# Mutating a minibinder against a DjlA domain

A phenylalanine sits on a loop of the target, among acidic residues and close to a tyrosine. That loop and the neighbouring helices form the binding site studied here, on a co-chaperone DjlA N-terminal domain-containing protein from *Litorimonas cladophorae*.

Target sequence: MKNADTDNVMRAVAHILAVTVLLDRRQKDQEMIEFCHSVMTINQRLRPGVILPRKTILSWYEAEREKIAIALANDTDDTFKTQALEKIRDPELRRSVLASIFAICICDYEFQDEEAAFIKIALNIWKSGMPSLDEMTLIAG

Starting binder, 63 residues: DERRDKFLEKIAEIIGKYSDEAGEEAKEAIKVYRESKGSDIIFKIVTIILLMLLLKVLYNNIQ

Co-folded model of the target and the binder:
């Protein structure tokens, strides 16, 4: 059954994906839709049968967004981004999160240097979390 | 549309910051999209190619 560890894992996932949305300081409606979809999709995989409503995700995001944005503005040595990524340890989950990062980054057709840099940091920390070709096909479609 | 073209060009630009060779490959793939006159299918294929190139060059540049 579910326990506090899976709640903490989902919060870590949502945190990383919120970082992704806030990287360029321009939050767009398409990014928020993709963010919510990604969190819900990963939750279905991690916690089958546990419902995570879109409104719960959005309420969490609105409560956290300013704190994350401030942390990102001060993250000149990438410590904040690195610590966020290190909270995910499972290789399969890392792969799913990386695919979601890509999906958020490209959903509005505005891919930025900051997003590429964040993906590079994730690749360096995770090493074995690269998305499959099938996942890249879904991200592009 | 022009938004799709701009998106692909931006990805190629970023790729080129990590590898001149990969950047040129990305630009060649974009030419295929442009010759398709905005084909949805070709856009998706070229996007996948560019994202895989990006992933490759980022992975090769891990410090």
């Amino acid at each position: 059954m579910k326990n506090a560890d899976t709640d903490n894992v989902m919060r870590a996932v949502a945190h990383i994906l919120a970082v992704t949305v806030l990287l360029d300081r321009r939050q767009k409606d398409q990014e928020m839709i993709e963010f919510c979809h990604s969190v819900m999709t990963i939750n279905q995989r991690l916690r089958p049968g546990v419902i995570l409503p879109r409104k719960t995700i959005l309420s969490w995001y609105e409560a956290e967004r300013e704190k994350i944005a401030i942390a990102l503005a001060n993250d000149t040595d990438d410590t904040f981004k690195t610590q966020a990524l290190e909270k995910i340890r499972d290789p399969e989950l890392r792969r799913s999160v990386l695919a979601s990062i890509f999906a958020i980054c490209i959903c509005d057709y505005e891919f930025q240097d900051e997003e590429a840099a964040f993906i590079k940091i994730a690749l360096n920390i995770w090493k074995s979390g690269m998305p499959s070709l099938d996942e890249m096909t879904l991200i592009a479609g | 549309d022009e938004r799709r073209d701009k998106f692909l060009e931006k990805i190629a630009e970023i790729i080129g910051k990590y590898s001149d060779e990969a950047g040129e490959e990305a630009k060649e793939a974009i030419k295929v999209y442009r010759e398709s006159k905005g084909s949805d299918i070709i856009f998706k294929i070229v996007t996948i190619i560019l994202l895989m190139l990006l992933l490759k060059v980022l992975y090769n540049n891990i410090q």

The binder's first helix lies along the loop, at the target's Tyr109 and Phe111, while its third helix reaches across to the target's Phe102, Leu123 and Met136. All structures here are predictions, and every verdict on binding is computed from them rather than measured. Each candidate carries mutations in the binder and is compared with the parent, the best design up to that point.

## Ile14Leu and Leu51Ser

What follows from changing isoleucine 14 to leucine and leucine 51 to serine? The candidate ranks far worse and cannot be placed reliably on the target. In the parent, Ile14 lies against the target's Phe111, Gln112 and Asp113, and Leu51 against its Phe102, Ile106 and Met136. A small, polar serine probably leaves that oily patch uncovered, though the mutation at 14 may contribute.

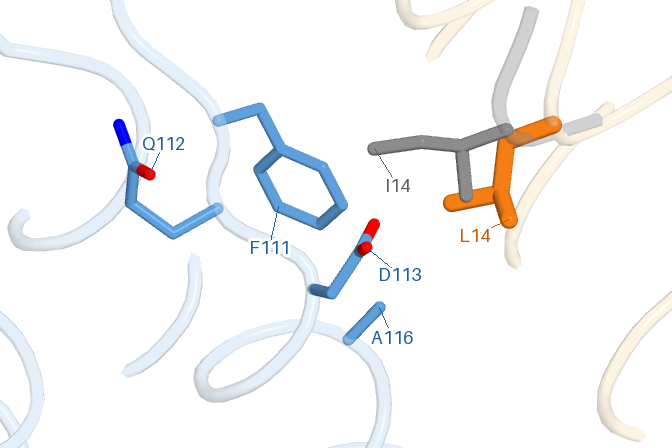
Isoleucine 14 to leucine near the target's Phe111, Gln112 and Asp113, with the old side chain gray, the new one orange and target residues blue. These views use one predicted model apiece and draw its polar contacts as dashes; the discussion ignores those that don't recur across predictions.

## Leu55Gln and Tyr59Trp

How does the binder fare with leucine 55 to glutamine and tyrosine 59 to tryptophan? It is expected to be a stronger binder, and it becomes the parent. Gln55 keeps the leucine's contacts with the target's Phe102 and Met130, and trades Leu123 for Met136. Where Tyr59 touched the target's Met130, Trp59 meets Leu123 and Lys127. The larger ring may cover these long side chains better, but neither mutation can be credited alone.

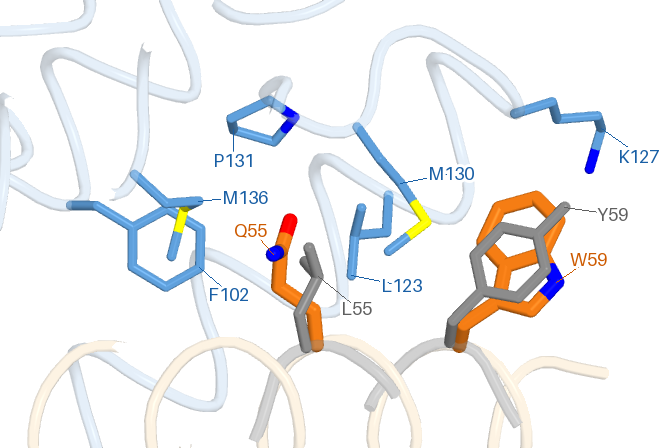
Leucine 55 to glutamine and tyrosine 59 to tryptophan, with the target's Phe102, Leu123, Lys127, Met130 and Met136.

## Leu51Tyr

What does leucine 51 to tyrosine do? The predicted effect is strongly negative, and no dependable binding arrangement emerges. The leucine nestles among the target's Phe102, Ile106 and Met136, where a rigid ring tipped with a hydroxyl is probably too long or too polar. Together with the serine candidate, this suggests a pocket that is particular about size and hydrophobicity.

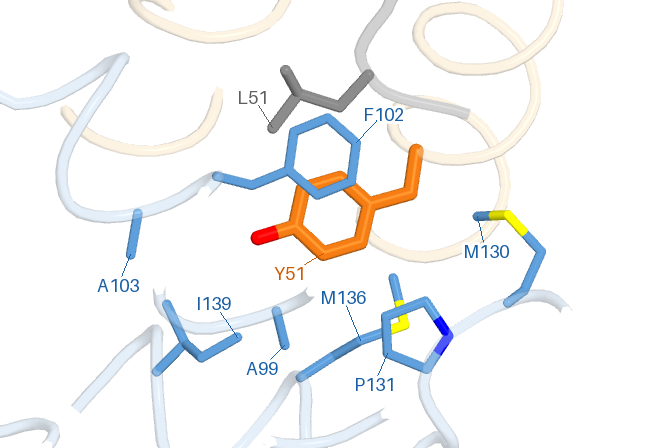
Leucine 51 to tyrosine beside the target's Phe102, Met136 and Ile139.

## Ile62Asp

And isoleucine 62 to aspartate, near the end of the third helix? The modelled interface deteriorates sharply. Ile62 rests on the target's Lys120, Leu123 and Asn124, whereas Asp62 hydrogen-bonds to Asn124 and lets go of Leu123. The binder's Ile14 also loses the target's Gln112. The new bond seems poor compensation for replacing a hydrophobic contact with a charged group that favors water.

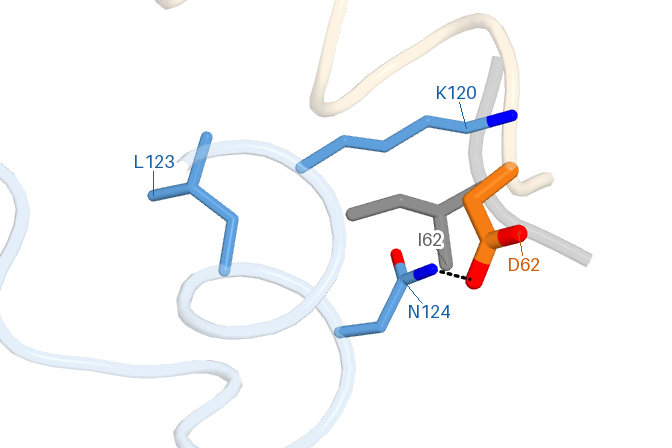
Isoleucine 62 to aspartate with the target's Lys120, Leu123 and Asn124.

## Ile48Ala

What comes of isoleucine 48 to alanine? This candidate ranks better and takes over as the parent. Ala48 still touches the target's Met136 and Thr137 but no longer reaches Ala140. Nearby, the binder's Lys44 picks up Ala140, and its Met52 gains the target's Ser132 and Leu133. A smaller side chain may let the helices settle together, so that neighbouring residues make up for the lost contact.

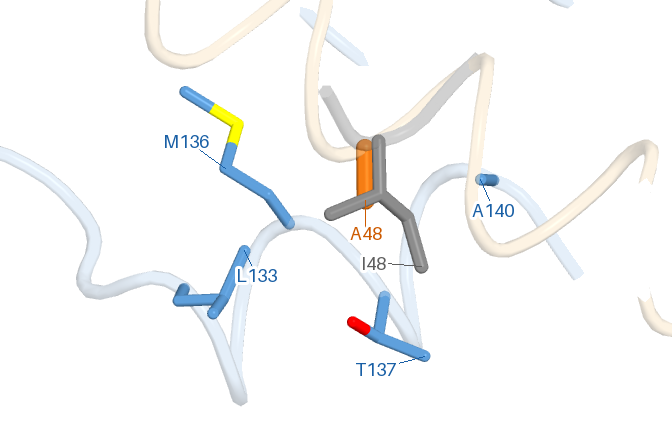
Isoleucine 48 to alanine facing the target's Met136, Thr137 and Ala140.

## Phe43Ser and Trp59Ala

Where do phenylalanine 43 to serine and tryptophan 59 to alanine leave the design? It is expected to be a much weaker binder. Phe43 leaned on the target's Tyr109, but Ser43 finds no lasting partner. Ala59 retains the target's Leu123 while losing Lys127 and Met130. On the first helix, the binder's Arg3 and Ile14 also give up contacts with the loop. Removing either ring could be costly, and their shares cannot be separated.

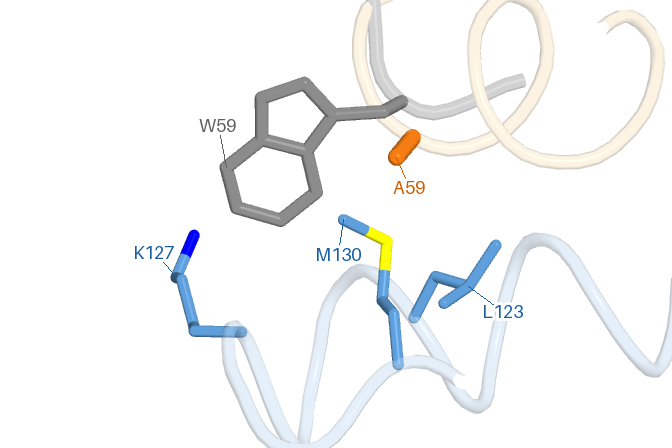
Tryptophan 59 to alanine beside the target's Leu123, Lys127 and Met130.

## Phe7Leu and Leu58Phe

What about phenylalanine 7 to leucine together with leucine 58 to phenylalanine? The predicted effect is negative. Leu7 keeps the target's Ile106 and Tyr109, and Phe58 adds Ala116 and Leu123 to the leucine's partners, Ile119 and Lys120. The binder's Lys10 also gains a salt bridge to the target's Asp113. However, binder Ile14 loses Gln112 and Asp113, and binder Leu51 loses Ile106. The bulkier residue at 58 may shift the binder, or the smaller one at 7 may fit less snugly.

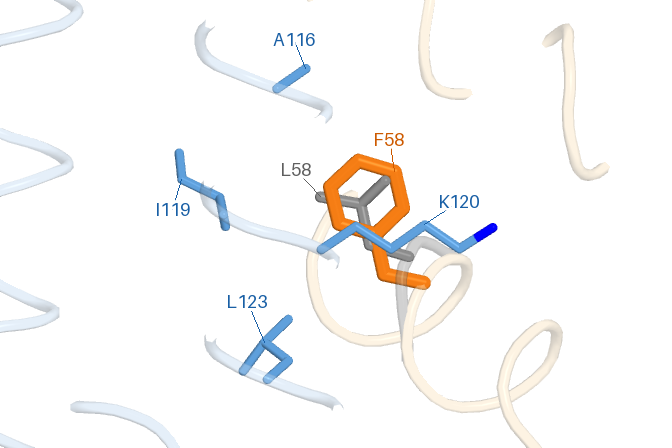
Leucine 58 to phenylalanine among the target's Ala116, Ile119, Lys120 and Leu123.

## Lys44Arg

Does lysine 44 to arginine make a difference? It does, and the candidate ranks worse. Both side chains are positively charged and touch the target's Ala140 and Gly141, so the local contacts offer no explanation. Further along, the binder's Met52 loses the target's Ser132 and its Asn61 loses Lys120, perhaps reflecting a small shift of the helix.

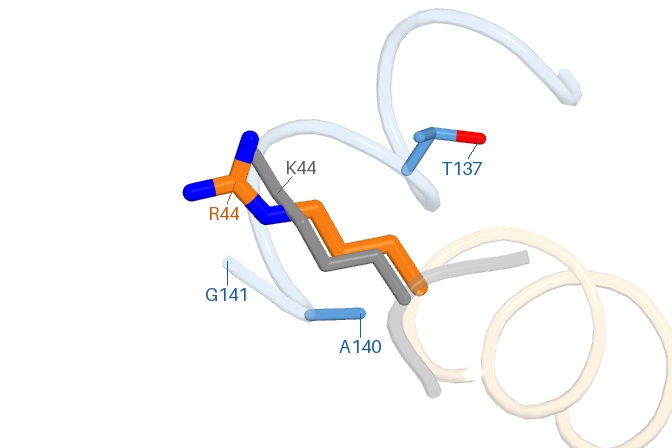
Lysine 44 to arginine near the target's Thr137, Ala140 and Gly141.

## Ile62Val

How does isoleucine 62 to valine compare? The modelled interface deteriorates. Valine, shorter by one carbon, stays against the target's Lys120 and Asn124 but falls short of Leu123. Aspartate lost the same contact, which suggests that reaching this leucine matters, beyond simply being hydrophobic.

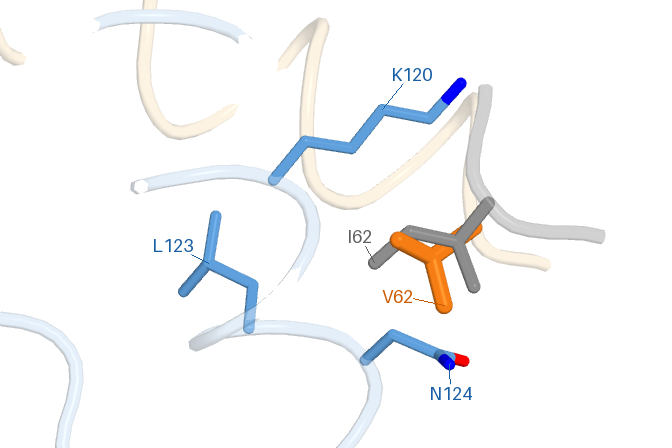
Isoleucine 62 to valine with the target's Lys120, Leu123 and Asn124.

## Met52Arg and Ile62Leu

What happens with methionine 52 to arginine and isoleucine 62 to leucine? Much weaker binding is expected. Leu62 preserves the isoleucine's contacts, including the target's Leu123. Arg52 loses the target's Ser132 and brings a charge up against the nonpolar Leu133 and Met136. That makes arginine the likelier cause, although leucine's different branching could also play a part.

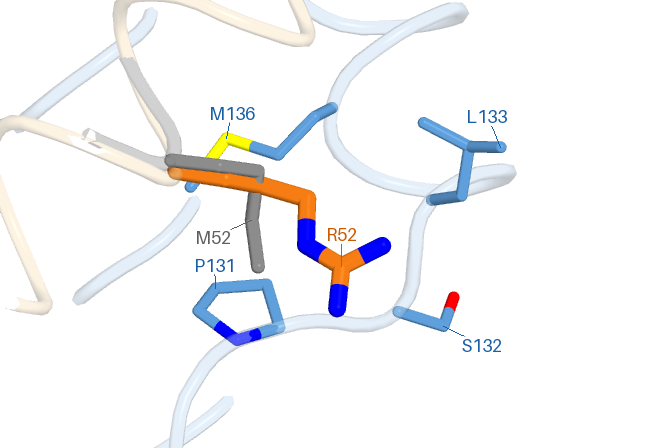
Methionine 52 to arginine beside the target's Ser132, Leu133 and Met136.

## Arg3Leu and Ile11Glu

How does the first helix respond to arginine 3 to leucine and isoleucine 11 to glutamate? The candidate ranks far below the parent. Leu3 still touches the target's Tyr109 but cannot make the arginine's hydrogen bond to the backbone of Asp108. Glu11 only grazes the target's Phe111, which Ile11 sat against. Both mutations also make the binder more negative beside an acidic loop, which may add to the cost.

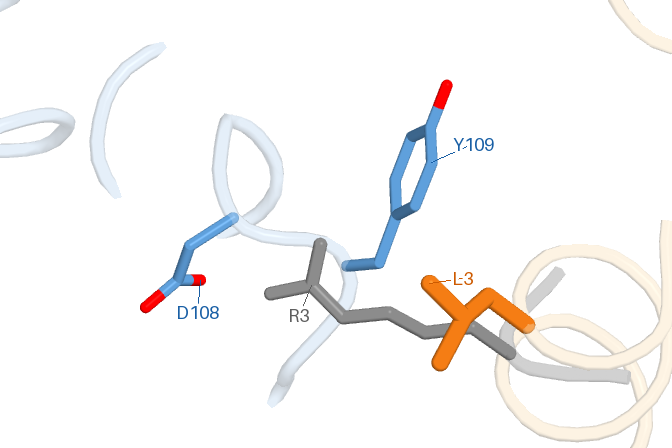
Arginine 3 to leucine next to the target's Asp108 and Tyr109.

## Ile14Asn and Lys17Tyr

What is the result of isoleucine 14 to asparagine with lysine 17 to tyrosine? The predicted effect is large and negative. Asn14 hydrogen-bonds to the target's Asp113 but gives up the isoleucine's packing along Phe111, Gln112 and Asp113. Tyr17 loses the lysine's salt bridge to Asp113 and settles on nothing else. The binder's Lys10 steps in, pairing with Asp113 and touching Phe111, but apparently this is not enough.

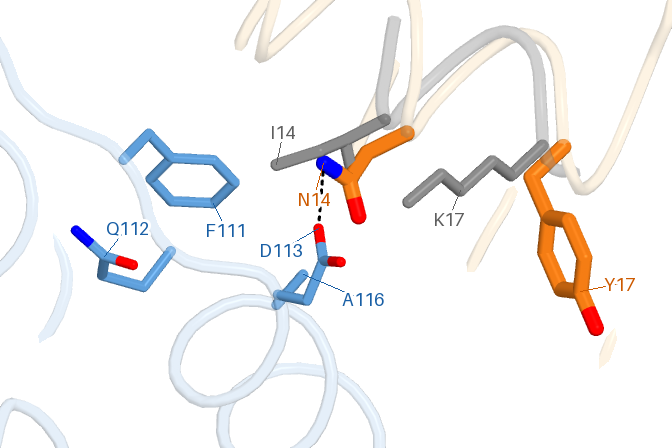
Isoleucine 14 to asparagine and lysine 17 to tyrosine near the target's Phe111, Gln112 and Asp113.

## Phe7Asp and Leu54Met

What do phenylalanine 7 to aspartate and leucine 54 to methionine bring? The candidate ranks much worse, and its position on the target is uncertain. In the parent, Phe7 covers the target's Ile106 and Tyr109, while Leu54 meets Phe111. Aspartate would put a negative charge on a hydrophobic surface near the target's Asp108 and Glu110. That looks harsher than the methionine, though neither is tested alone.

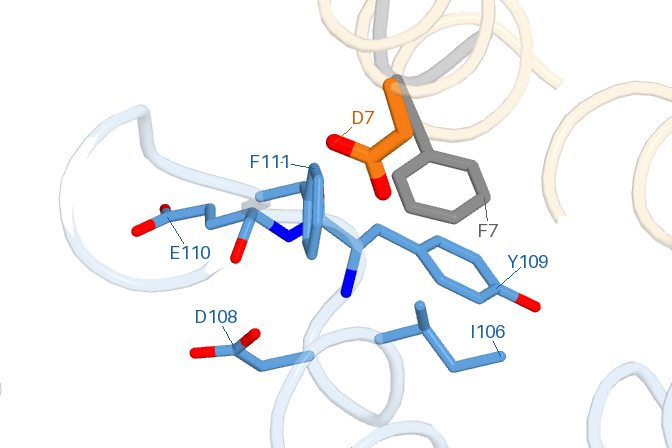
Phenylalanine 7 to aspartate, overlaid on the parent's pose, with the target's Ile106, Asp108, Tyr109 and Glu110.

## Lys10Leu and Trp59Gln

And lysine 10 to leucine, paired with tryptophan 59 to glutamine? The modelled interface deteriorates badly, leaving no trustworthy placement. Lys10 only brushes the target's Phe111 and Asp113, whereas Trp59 spreads over its Leu123, Lys127 and Met130. Losing the ring is the more obvious explanation and agrees with the earlier alanine candidate, but removing a positive charge near the acidic loop may matter too.

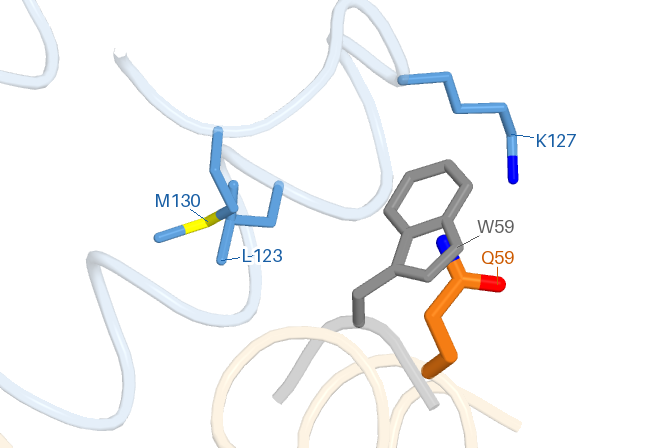
Tryptophan 59 to glutamine beside the target's Leu123, Lys127 and Met130.

## Arg4Gln and Ala48Glu

How do arginine 4 to glutamine and alanine 48 to glutamate turn out? A far weaker binder is expected. Gln4 hardly reaches the target's Tyr109, on which the arginine lay. Glu48 loses the alanine's contact with the target's Met136 and only skims Leu133 and Thr137. The binder's Lys44, Thr47 and Met52 also shed contacts in this region, as though the larger, charged residue holds the helices apart. The mutation at 4 may share the blame.

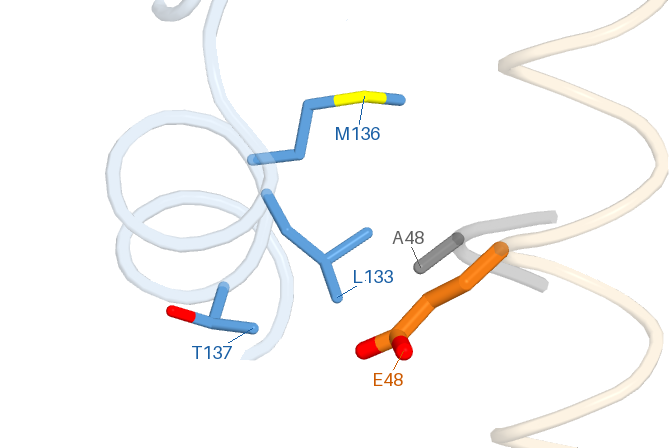
Alanine 48 to glutamate facing the target's Leu133, Met136 and Thr137.

## Ala48Val and Gln55Ser

What changes with alanine 48 to valine and glutamine 55 to serine? The candidate ranks about level with the parent, which stays in place. Val48 keeps the target's Met136 but not Thr137. In this parent, Gln55 touches the target's Leu123 and Met130 and hydrogen-bonds to the backbone of Pro131; Ser55 retains only Met130. Meanwhile, the binder's Lys56 gains the target's Met130 and its Trp59 gains Gly129. Both positions may have some latitude, or the effects may cancel.

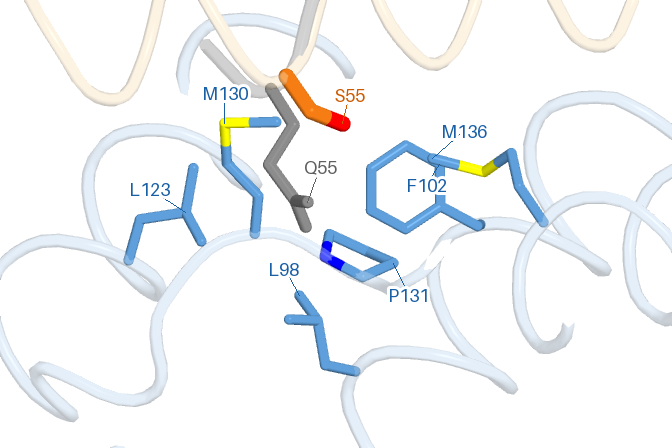
Glutamine 55 to serine among the target's Phe102, Leu123, Met130 and Pro131.

## Phe7Tyr and Ile62Asn

What is predicted for phenylalanine 7 to tyrosine with isoleucine 62 to asparagine? The effect is heavily negative, with no convincing bound arrangement. Tyrosine adds a hydroxyl to the ring that lay on the target's Ile106 and Tyr109, and asparagine replaces the hydrophobic partner of its Leu123. The aspartate and valine results make position 62 a plausible cause, without clearing the tyrosine.

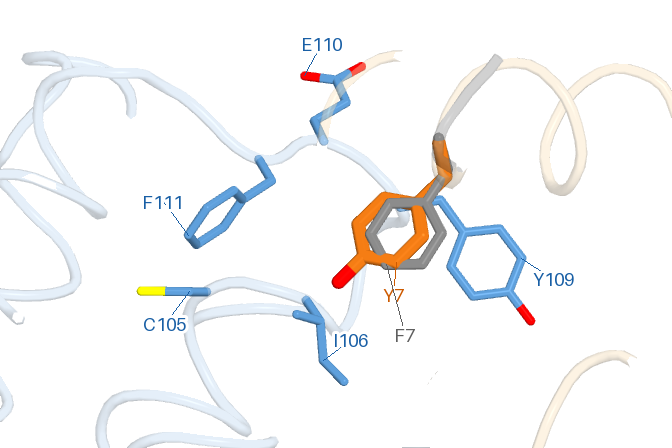
Phenylalanine 7 to tyrosine, overlaid on the parent's pose, with the target's Ile106, Tyr109 and Phe111.

## Phe7Trp and Ile62Thr

How does the design take phenylalanine 7 to tryptophan and isoleucine 62 to threonine? It ranks far worse. Trp7 keeps the target's Ile106 and Tyr109, but Thr62, like valine, misses Leu123. The binder's Arg3 also loses its hydrogen bond to the target's Asp108, binder Lys44 loses Ala140, and binder Leu51 loses Phe102. A larger ring nudging the binder out of position could compound the loss at 62.

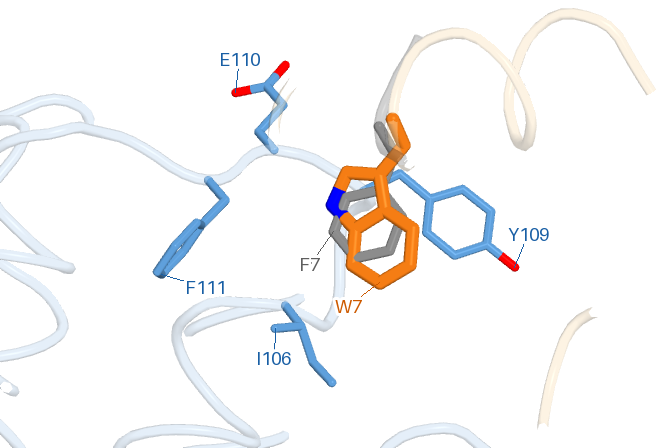
Phenylalanine 7 to tryptophan beside the target's Ile106, Tyr109 and Phe111.

## What this target wants from a binder

The best design overall carries leucine 55 to glutamine, tyrosine 59 to tryptophan and isoleucine 48 to alanine. It ranks far better than the starting binder, and its interface is predicted with confidence.

Final sequence: DERRDKFLEKIAEIIGKYSDEAGEEAKEAIKVYRESKGSDIIFKIVTAILLMLLQKVLWNNIQ

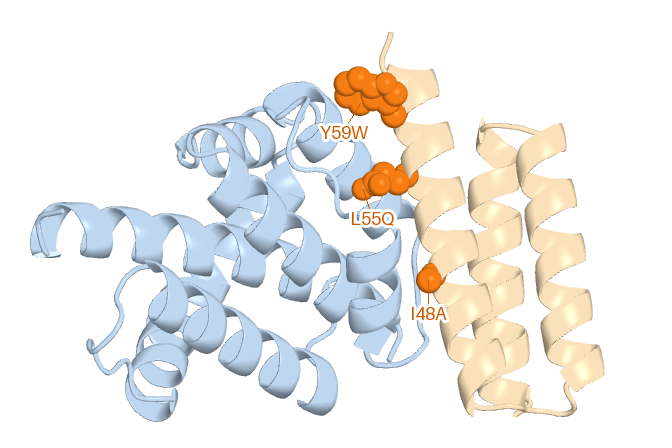
The final complex, with the target pale blue, the binder pale orange and the side chains that differ from the start as orange spheres.

On the binder's third helix, single mutations give the clearest guidance. The predictions favor leucine over tyrosine at 51, against the target's Phe102, Ile106 and Met136. They favor isoleucine at 62, long enough to reach the target's Leu123, a small alanine at 48, and lysine over arginine at 44. Paired mutations suggest keeping tryptophan at 59 and the hydrophobic Phe43, Met52 and Leu58, while a polar residue appears acceptable at 55.

On the first helix, all the evidence comes from pairs. It favors covering the target's Ile106, Tyr109 and Phe111 with the binder's Phe7, Ile11 and Ile14. Around these, the binder's Arg3, Arg4 and Lys17 supply positive charge to suit the acidic loop.

The predictions argue against charged residues on the hydrophobic patches, extra bulk where the helices fit closely, and giving up nonpolar packing for a new hydrogen bond.